Substitutions in a nanobody against a helix-hairpin-helix protein

The target is a protein containing a class 1 helix-hairpin-helix DNA-binding motif, from an unclassified Candidatus Rokubacteria organism. The sequence used here may be a single domain of it.

Target sequence: MIAVLLTPFPALGAQHSGSHEASASVPAVNINTADVKELMTLSGVGRKVAEKIVEYRQTHGPFKKPEELRKIDGIGAALWERNRDRIVIK

The site is a mostly helical, polar surface with loops alongside it, and the binder is a 125-residue nanobody.

Starting nanobody: QVQLVESGGGSVQAGGSLRLSCVASGDISSIKAVGWFRQAPGKEREGVAALFRSSGNAYYADSVKGRFTVSLDNAKNTVYLQMNSLKPEDTALYYCAARVSTNGYIWDAGGYDYWGQGTQVTVSA

Structure prediction before any mutation:
């Protein structure tokens, strides 16, 4: 009865359940590869902020952690918190 | 397709000035940034200056900060590199390059899609 209960991976996708608290229907944005248009889909991110994100990664290298987005002028804690579940770096 | 043509290279004594020009033609609306690169004999090509078209912000390698200035004349589709206080170590073949990608490090030559043929700058002691 051991291994069978440990392999209910299809319907039970348990290791993914935590990531769905942020709404599974909202597409992720890779801040290391997204263009300005895609970055602007982030809540509260306009053209000027999106351009700053692109310039930052091109002048400082890729973001190493999603939280580094807060280093961008115009991205405060509230904006970061609204979007954190959508932001990826890989 | 984008074509880039550099001009303005030459020989100058240390402490002198030169202005390089890079004229762009073709489908230039796609260009996101322009970079100046240089390659001295026996050395790897290195980034010198870069200008982002959307912000107008310019960035410089540490070795040229305060001496070099990049600028854009939109009416002429021309990017300039003003080089002041030239040193013998600035001697190199200088390239203008343009990129359409928003990815990759601005100083990585591999991220640039279009290149000029280069113009020689020689600075004598």
């Amino acid at each position: 009865m051991i291994a069978v209960l440990l392999t209910p991976f299809p319907a039970l996708g348990a290791q993914h359940s935590g990531s769905h608290e942020a709404s599974a229907s909202v597409p992720a944005v890779n801040i290391n590869t997204a263009d300005v248009k895609e970055l602007m889909t982030l809540s509260g991110v306009g053209r000027k902020v999106a351009e700053k994100i692109v310039e930052y990664r091109q002048t400082h290298g890729p973001f190493k952690k999603p939280e580094e987005l807060r280093k961008i002028d115009g991205i405060g804690a509230a904006l970061w918190e609204r979007n954190r579940d959508r932001i990826v770096i890989k | 397709q984008v074509q880039l043509v550099e001009s303005g290279g030459g020989s100058v004594q240390a402490g002198g000035s030169l202005r390089l020009s890079c004229v762009a033609s073709g489908d230039i609306s796609s260009i996101k940034a322009v970079g100046w690169f240089r390659q001295a004999p026996g050395k790897e090509r290195e980034g010198v200056a870069a200008l982002f078209r959307s912000s107008g912000n310019a960035y410089y390698a540490d070795s040229v900060k305060g001496r070099f200035t990049v600028s854009l004349d939109n009416a002429k589709n021309t990017v300039y590199l003003q080089m002041n206080s030239l040193k013998p170590e600035d001697t190199a073949l200088y390239y203008c390059a343009a990129r359409v990608s928003t990815n990759g490090y601005i100083w990585d030559a591999g991220g640039y899609d279009y290149w000029g043929q280069g113009t020689q700058v020689t600075v004598s002691a």

All structures and outcomes here come from computation, and none from experiment. Residues are numbered sequentially along each chain, without an antibody numbering scheme.

The site centres on target Val54, Glu55, Arg57, Gln58 and Thr59, next to a loop carrying Thr33 and Asp35. Two of the nanobody's three binding loops, or CDRs, supply the main starting contacts. In CDR2, Ser55, Asn57 and Tyr59 each hydrogen-bond to target Glu55, while Phe52 rests against target Glu55, Gln58 and Thr59. In CDR3, Thr102 through Ile106 cover target Thr33, Val54 and Arg57 through Thr59, often bonding through their backbone. Each mutant is built from and compared with the working design, meaning the best design so far.

1. When you put Ile106→Gly into the binder, predicted affinity falls. This CDR3 isoleucine lies against target Gln58 and Thr59 and shares a backbone hydrogen bond with Gln58. Glycine has no side chain to pack, and its backbone bonds to target Arg57 instead. Contacts elsewhere are both gained and lost, which suggests that the isoleucine helps set the position of the whole interface.

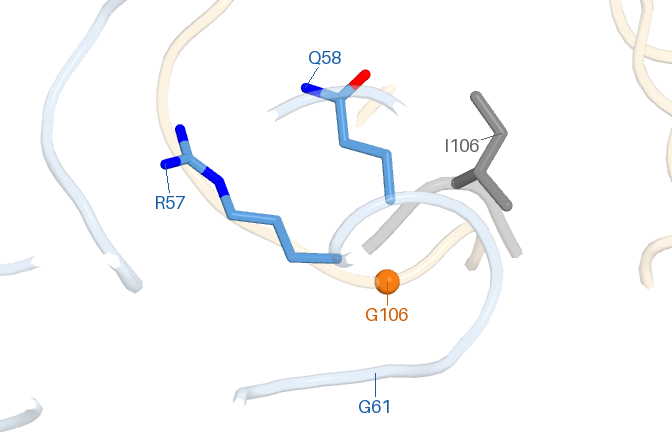
Ile106→Gly near target Arg57, Gln58 and Gly61, with the old binder laid onto the new pose, the old side chain gray, the new residue orange and the target residues blue. Each close-up shows one of several predicted models, with close polar atoms joined by dashes; the discussion ignores those that don't recur across predictions.

2. Judged against the working design, Asn57→Thr confers weaker predicted binding. The CDR2 asparagine both hydrogen-bonds to target Glu55 and packs against it, whereas threonine only grazes it. Threonine can also donate a hydrogen bond, but its hydroxyl sits closer to the backbone and probably falls short of the carboxylate.

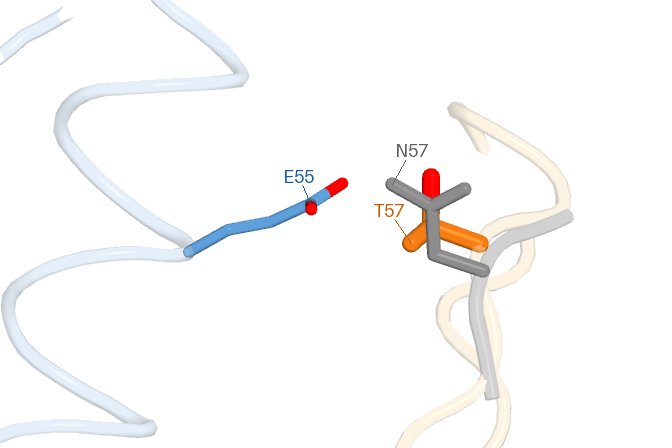
Asn57→Thr beside target Glu55.

3. Asn103→Pro comes out as a large predicted regression from the working design. Asn103, in CDR3, contacts target Thr33 and hydrogen-bonds to target Arg57. The mutant cannot be placed reliably, so its contacts are unknown. Proline removes the side-chain amide and restricts the backbone, and either change could upset this loop.

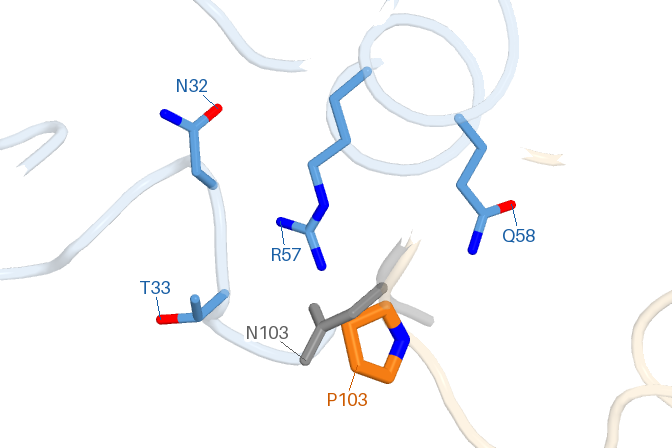
Asn103→Pro with target Asn32, Thr33, Arg57 and Gln58.

4. For the Tyr105→Thr mutant, the computed strength of binding stays about the same. The CDR3 tyrosine leans on target Thr59, while threonine only skims target Arg57, Gln58 and Gly61. Binder Trp107 gains a hydrogen bond to the backbone of target Thr59, and binder Asn103 loses its bond to target Arg57. These changes may cancel out, and the tyrosine stays.

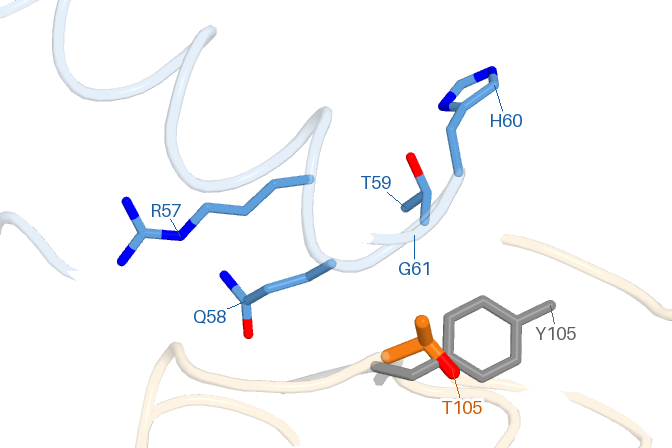
Tyr105→Thr with target residues Arg57 through Gly61.

5. From what the model says, Ile106→Leu likely diminishes binding. Leucine keeps the backbone hydrogen bond with target Gln58 but loses the close fit against Gln58 and Thr59. The two side chains are the same size and branch at different carbons. Taken with the glycine mutant, this suggests that isoleucine's particular shape matters here.

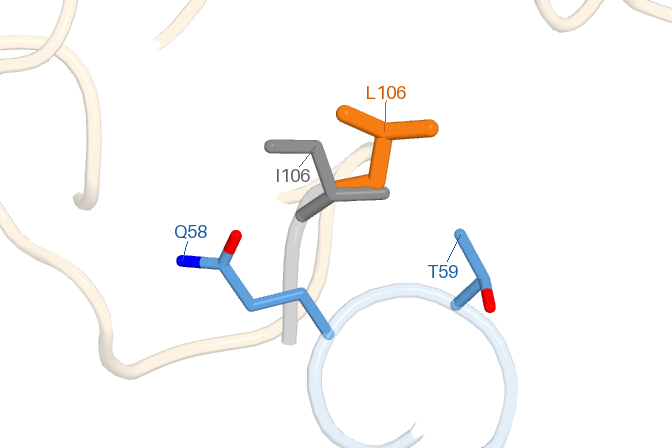
Ile106→Leu beside target Gln58 and Thr59.

6. Tyr59→His leaves the binder's modelled hold on the target looser than that of the working design. This CDR2 tyrosine hydrogen-bonds to target Glu55 and lies across both Glu55 and Thr59. Histidine retains only the Thr59 contact, probably because its smaller ring cannot reach as far as the tyrosine hydroxyl.

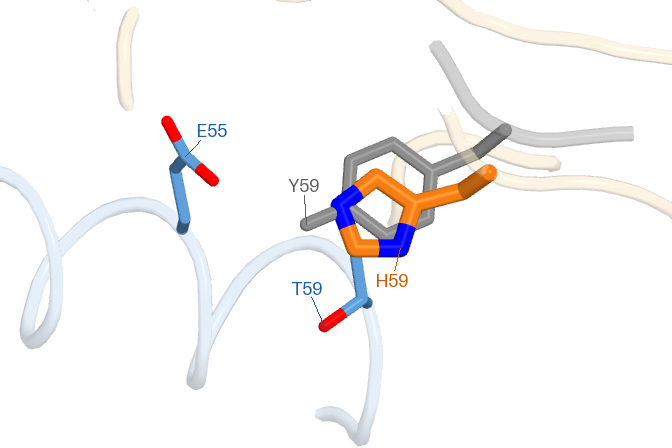
Tyr59→His beside target Glu55 and Thr59.

7. When you put Ser55→Gly into the binder, predicted affinity falls sharply. The substitution removes a CDR2 hydroxyl that bonds to target Glu55, and no dependable pose emerges for the mutant. The missing bond and glycine's extra flexibility are both plausible causes, but this mutant cannot separate them.

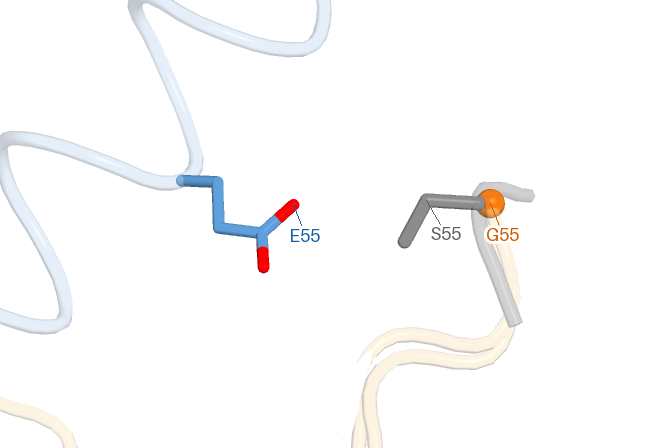
Ser55→Gly beside target Glu55.

8. Compared with the working design, Gly104→Phe confers diminished binding in the model. Gly104, in CDR3, uses its backbone to hydrogen-bond to target Gln58. The mutant's position on the target is uncertain, so there are no new contacts to read. The loop may need a backbone shape that glycine adopts easily, or it may lack room for a ring.

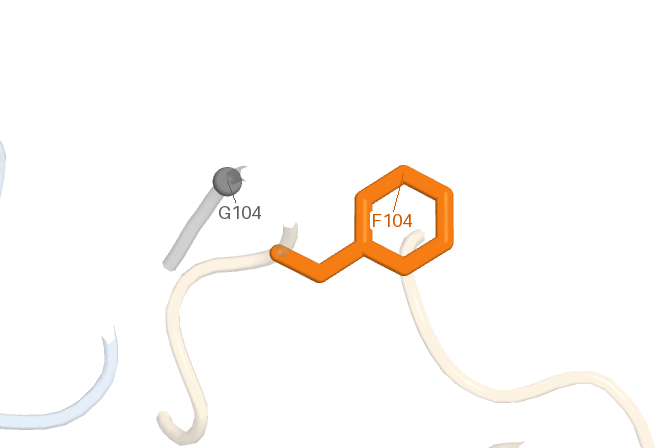
Gly104→Phe, with no target residue near enough to be drawn.

9. Tyr105→Asn registers as a predicted step down from the working design. Like threonine, asparagine gives up the packing against target Thr59, while binder Trp107 gains a bond to that residue's backbone. This time, however, binder Thr102 loses both its contact with target Val54 and its backbone bond to target Arg57. That disturbance along the loop may explain why the two polar replacements fare differently.

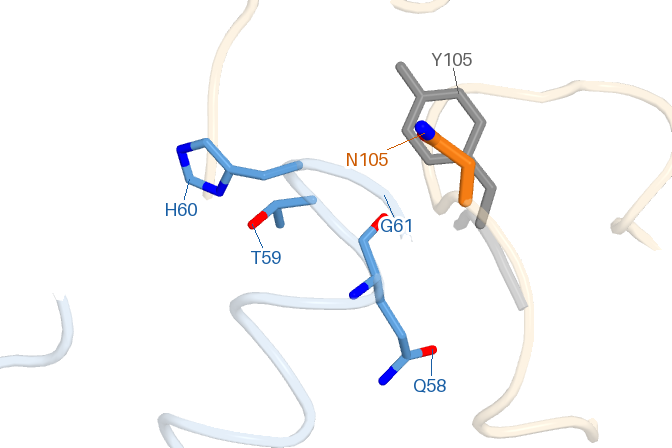
Tyr105→Asn with target Gln58, Thr59, His60 and Gly61.

10. For the Asn103→Asp mutant, the expected strength of binding shrinks. You might think aspartate would turn the hydrogen bond with target Arg57 into a salt bridge, but the model finds no trustworthy pose to show one. Since proline also does poorly here, the neutral amide may be what suits the space by target Thr33 and Arg57.

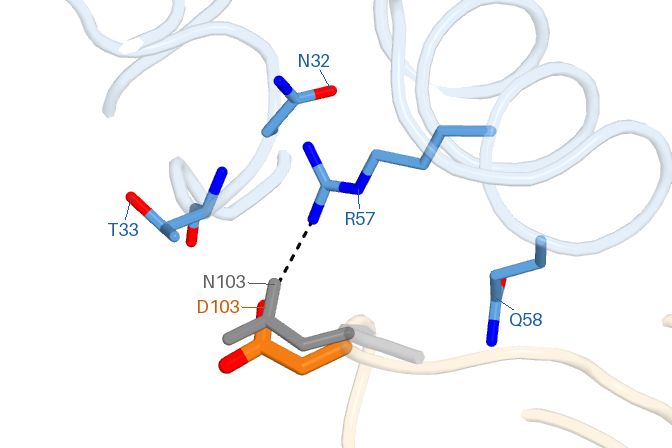
Asn103→Asp with target Asn32, Thr33, Arg57 and Gln58.

11. According to the model, Arg99→Gln likely has little effect on binding. The CDR3 arginine only brushes target Gln58, and glutamine forms a hydrogen bond with it. A new bond need not bring a gain, perhaps because both amides give up bonds to water to make it. The substitution is not carried forward.

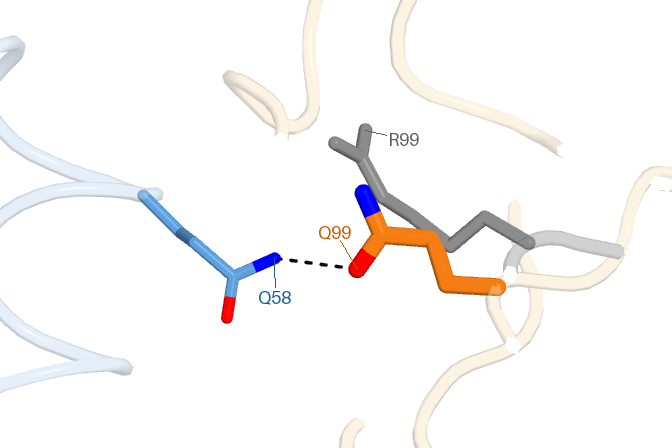
Arg99→Gln beside target Gln58.

12. Tyr59→Lys leaves the predicted hold on the target looser. Lysine still lies against target Thr59 but, despite its opposite charge, replaces neither the tyrosine's hydrogen bond to target Glu55 nor its packing there. A new bond from binder Ser54 to target Glu51 apparently does not make up the loss.

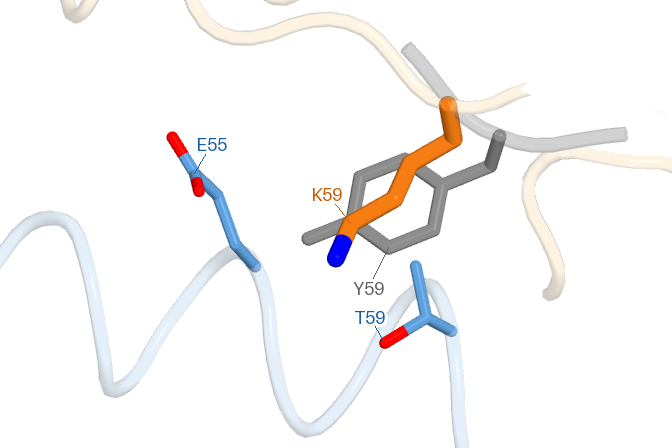
Tyr59→Lys beside target Glu55 and Thr59.

13. When you put Arg99→Gly into the binder, computed affinity holds roughly steady. The arginine's faint contact with target Gln58 disappears, and glycine makes no lasting contact of its own. This suggests that the arginine contributes little on balance. The working design is unchanged.

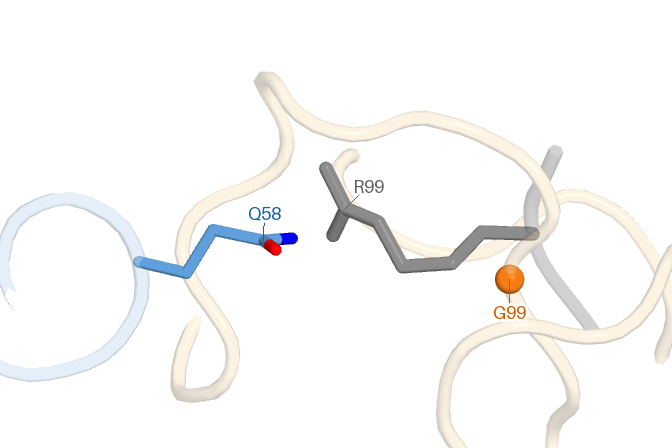
Arg99→Gly with target Gln58.

14. Set against the working design, Ser101→Leu confers no clear change in predicted binding. At this CDR3 position, serine and leucine both make only glancing contact with target Gln58. The added hydrophobic bulk seems to find nothing to settle against, and it is not kept.

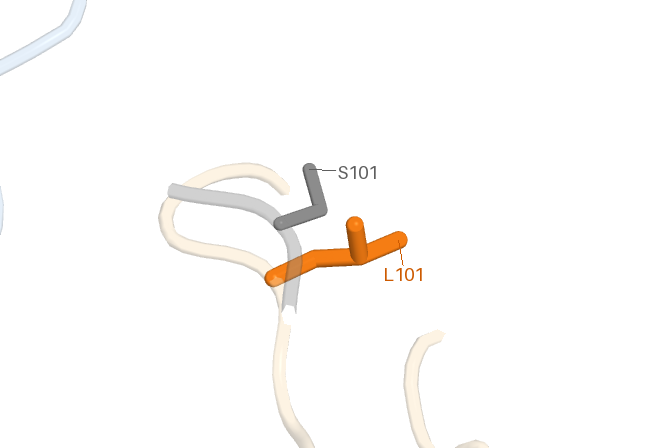
Ser101→Leu, with no target residue within drawing range.

15. Tyr59→Arg ranks as a predicted regression from the working design. Arginine forms a salt bridge with target Glu55 and keeps the contact with target Thr59, and binder Ser54 gains a bond to target Glu51. Yet arginine, like histidine and lysine, lacks the tyrosine's packing against Glu55. Together, the three mutants suggest that the fit of the phenol ring is worth more here than a complementary charge.

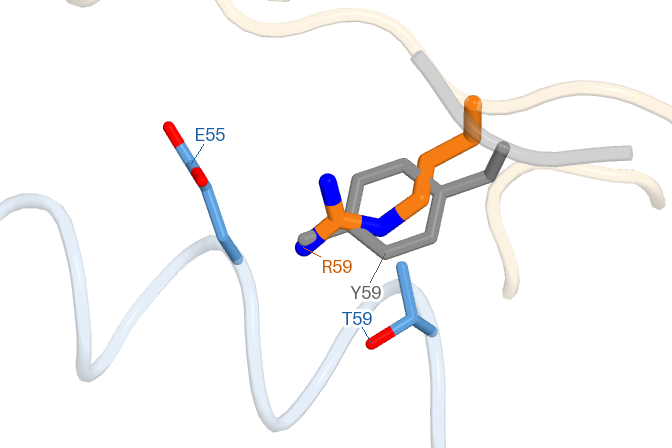
Tyr59→Arg beside target Glu55 and Thr59.

16. For the Ser54→His mutant, the modelled strength of binding persists at about the same level. The CDR2 serine hardly reaches target Glu51, while histidine presses against Glu51 and Glu55 and hydrogen-bonds to the latter. Target Glu55 already has three partners in the working design, so another may add little. The serine stays.

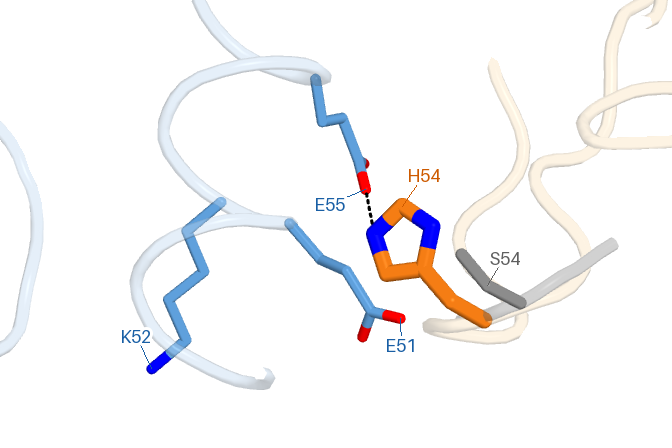
Ser54→His with target Glu51, Lys52 and Glu55.

17. From what the model says, Arg99→Ile likely enhances binding. Isoleucine, like arginine, only brushes target Gln58, but binder Thr102 now packs against target Asp35. Removing the charge is unlikely to be the whole reason, because glutamine and glycine remove it without benefit. The branched, hydrophobic side chain may instead support CDR3 in a better position. This mutant becomes the working design.

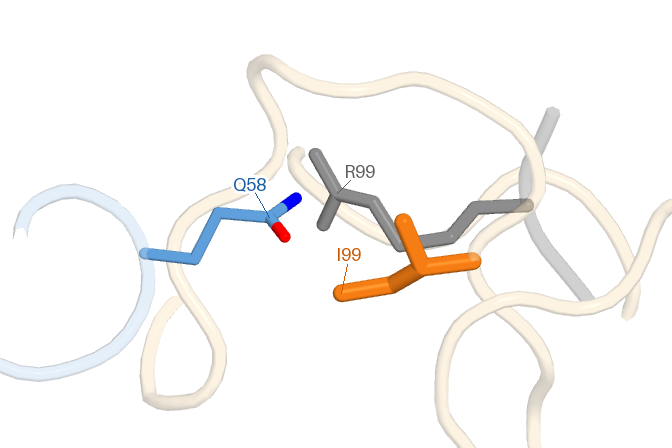
Arg99→Ile beside target Gln58.

18. Trp107→Lys leaves the computed hold on the target looser than that of the new working design. Either residue makes only marginal contact with target Thr59 from this CDR3 position, but with lysine, binder Tyr59 no longer packs against target Glu55. The large tryptophan ring may therefore brace the residues that meet the target directly.

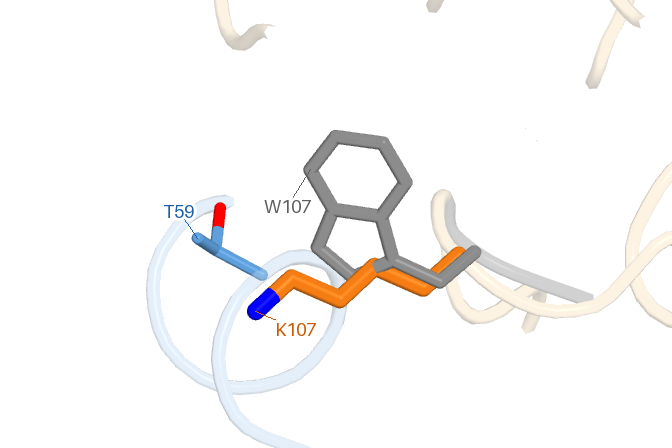
Trp107→Lys beside target Thr59.

19. When you put Lys32→Ile into the binder, predicted affinity rises. The CDR1 lysine has no consistent contact with the target, and isoleucine just reaches target Gln58. So light a touch does not explain the gain, although an indirect effect on loop packing is possible. The substitution joins the working design.

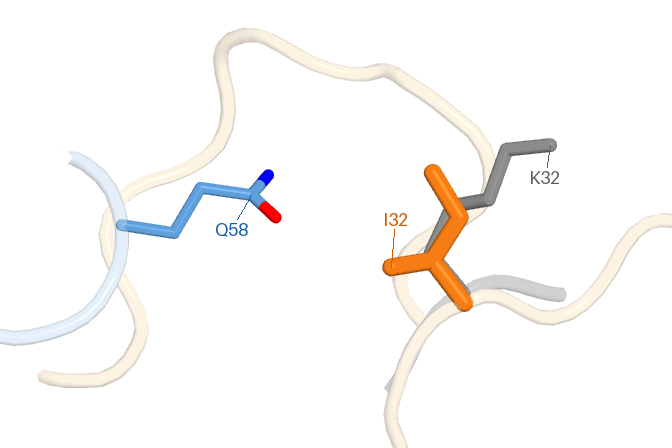
Lys32→Ile beside target Gln58.

The best design overall is Lys32→Ile + Arg99→Ile. It is predicted to bind far better than the starting nanobody, with moderate confidence in the modelled interface.

Final nanobody: QVQLVESGGGSVQAGGSLRLSCVASGDISSIIAVGWFRQAPGKEREGVAALFRSSGNAYYADSVKGRFTVSLDNAKNTVYLQMNSLKPEDTALYYCAAIVSTNGYIWDAGGYDYWGQGTQVTVSA

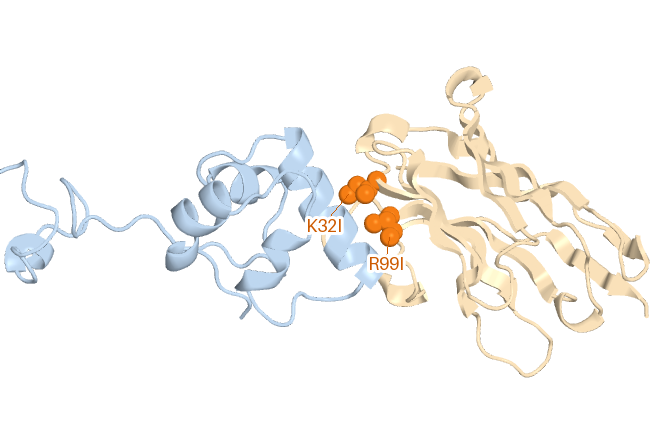
The whole final complex, with the target pale blue, the binder pale orange and the side chains of Ile32 and Ile99 as orange spheres.

The predictions favor a binder that holds this target in two places. The first is target Glu55, which takes hydrogen bonds from the neutral CDR2 side chains Ser55, Asn57 and Tyr59, with binder Phe52 packed alongside. The preferred pattern is a small hydroxyl at binder position 55, an amide at 57 and a phenol ring at 59. Phe52 is never varied, so its role rests on its contacts alone.

The second is target Arg57 through Thr59, where the final CDR3 makes backbone hydrogen bonds from Ser101, Thr102, Gly104 and Ile106. Here the predictions favor a neutral amide at binder position 103, glycine at 104 and isoleucine at 106, with Thr102 resting against target Asp35 and Val54. Position 105 accepts tyrosine or threonine more readily than asparagine. Around this core, isoleucine at 32 and 99 and tryptophan at 107 are favored, although they scarcely touch the target.

The changes to avoid, on these predictions, are shortening the partners of target Glu55, trading binder Tyr59 or Asn103 for a charged residue, and putting proline at 103 or a bulky ring at 104. Extra hydrogen bonds from binder positions 54 and 99 bring no clear benefit. The computed gains come from keeping the central contacts and placing branched, hydrophobic side chains at positions 32 and 99 beside them.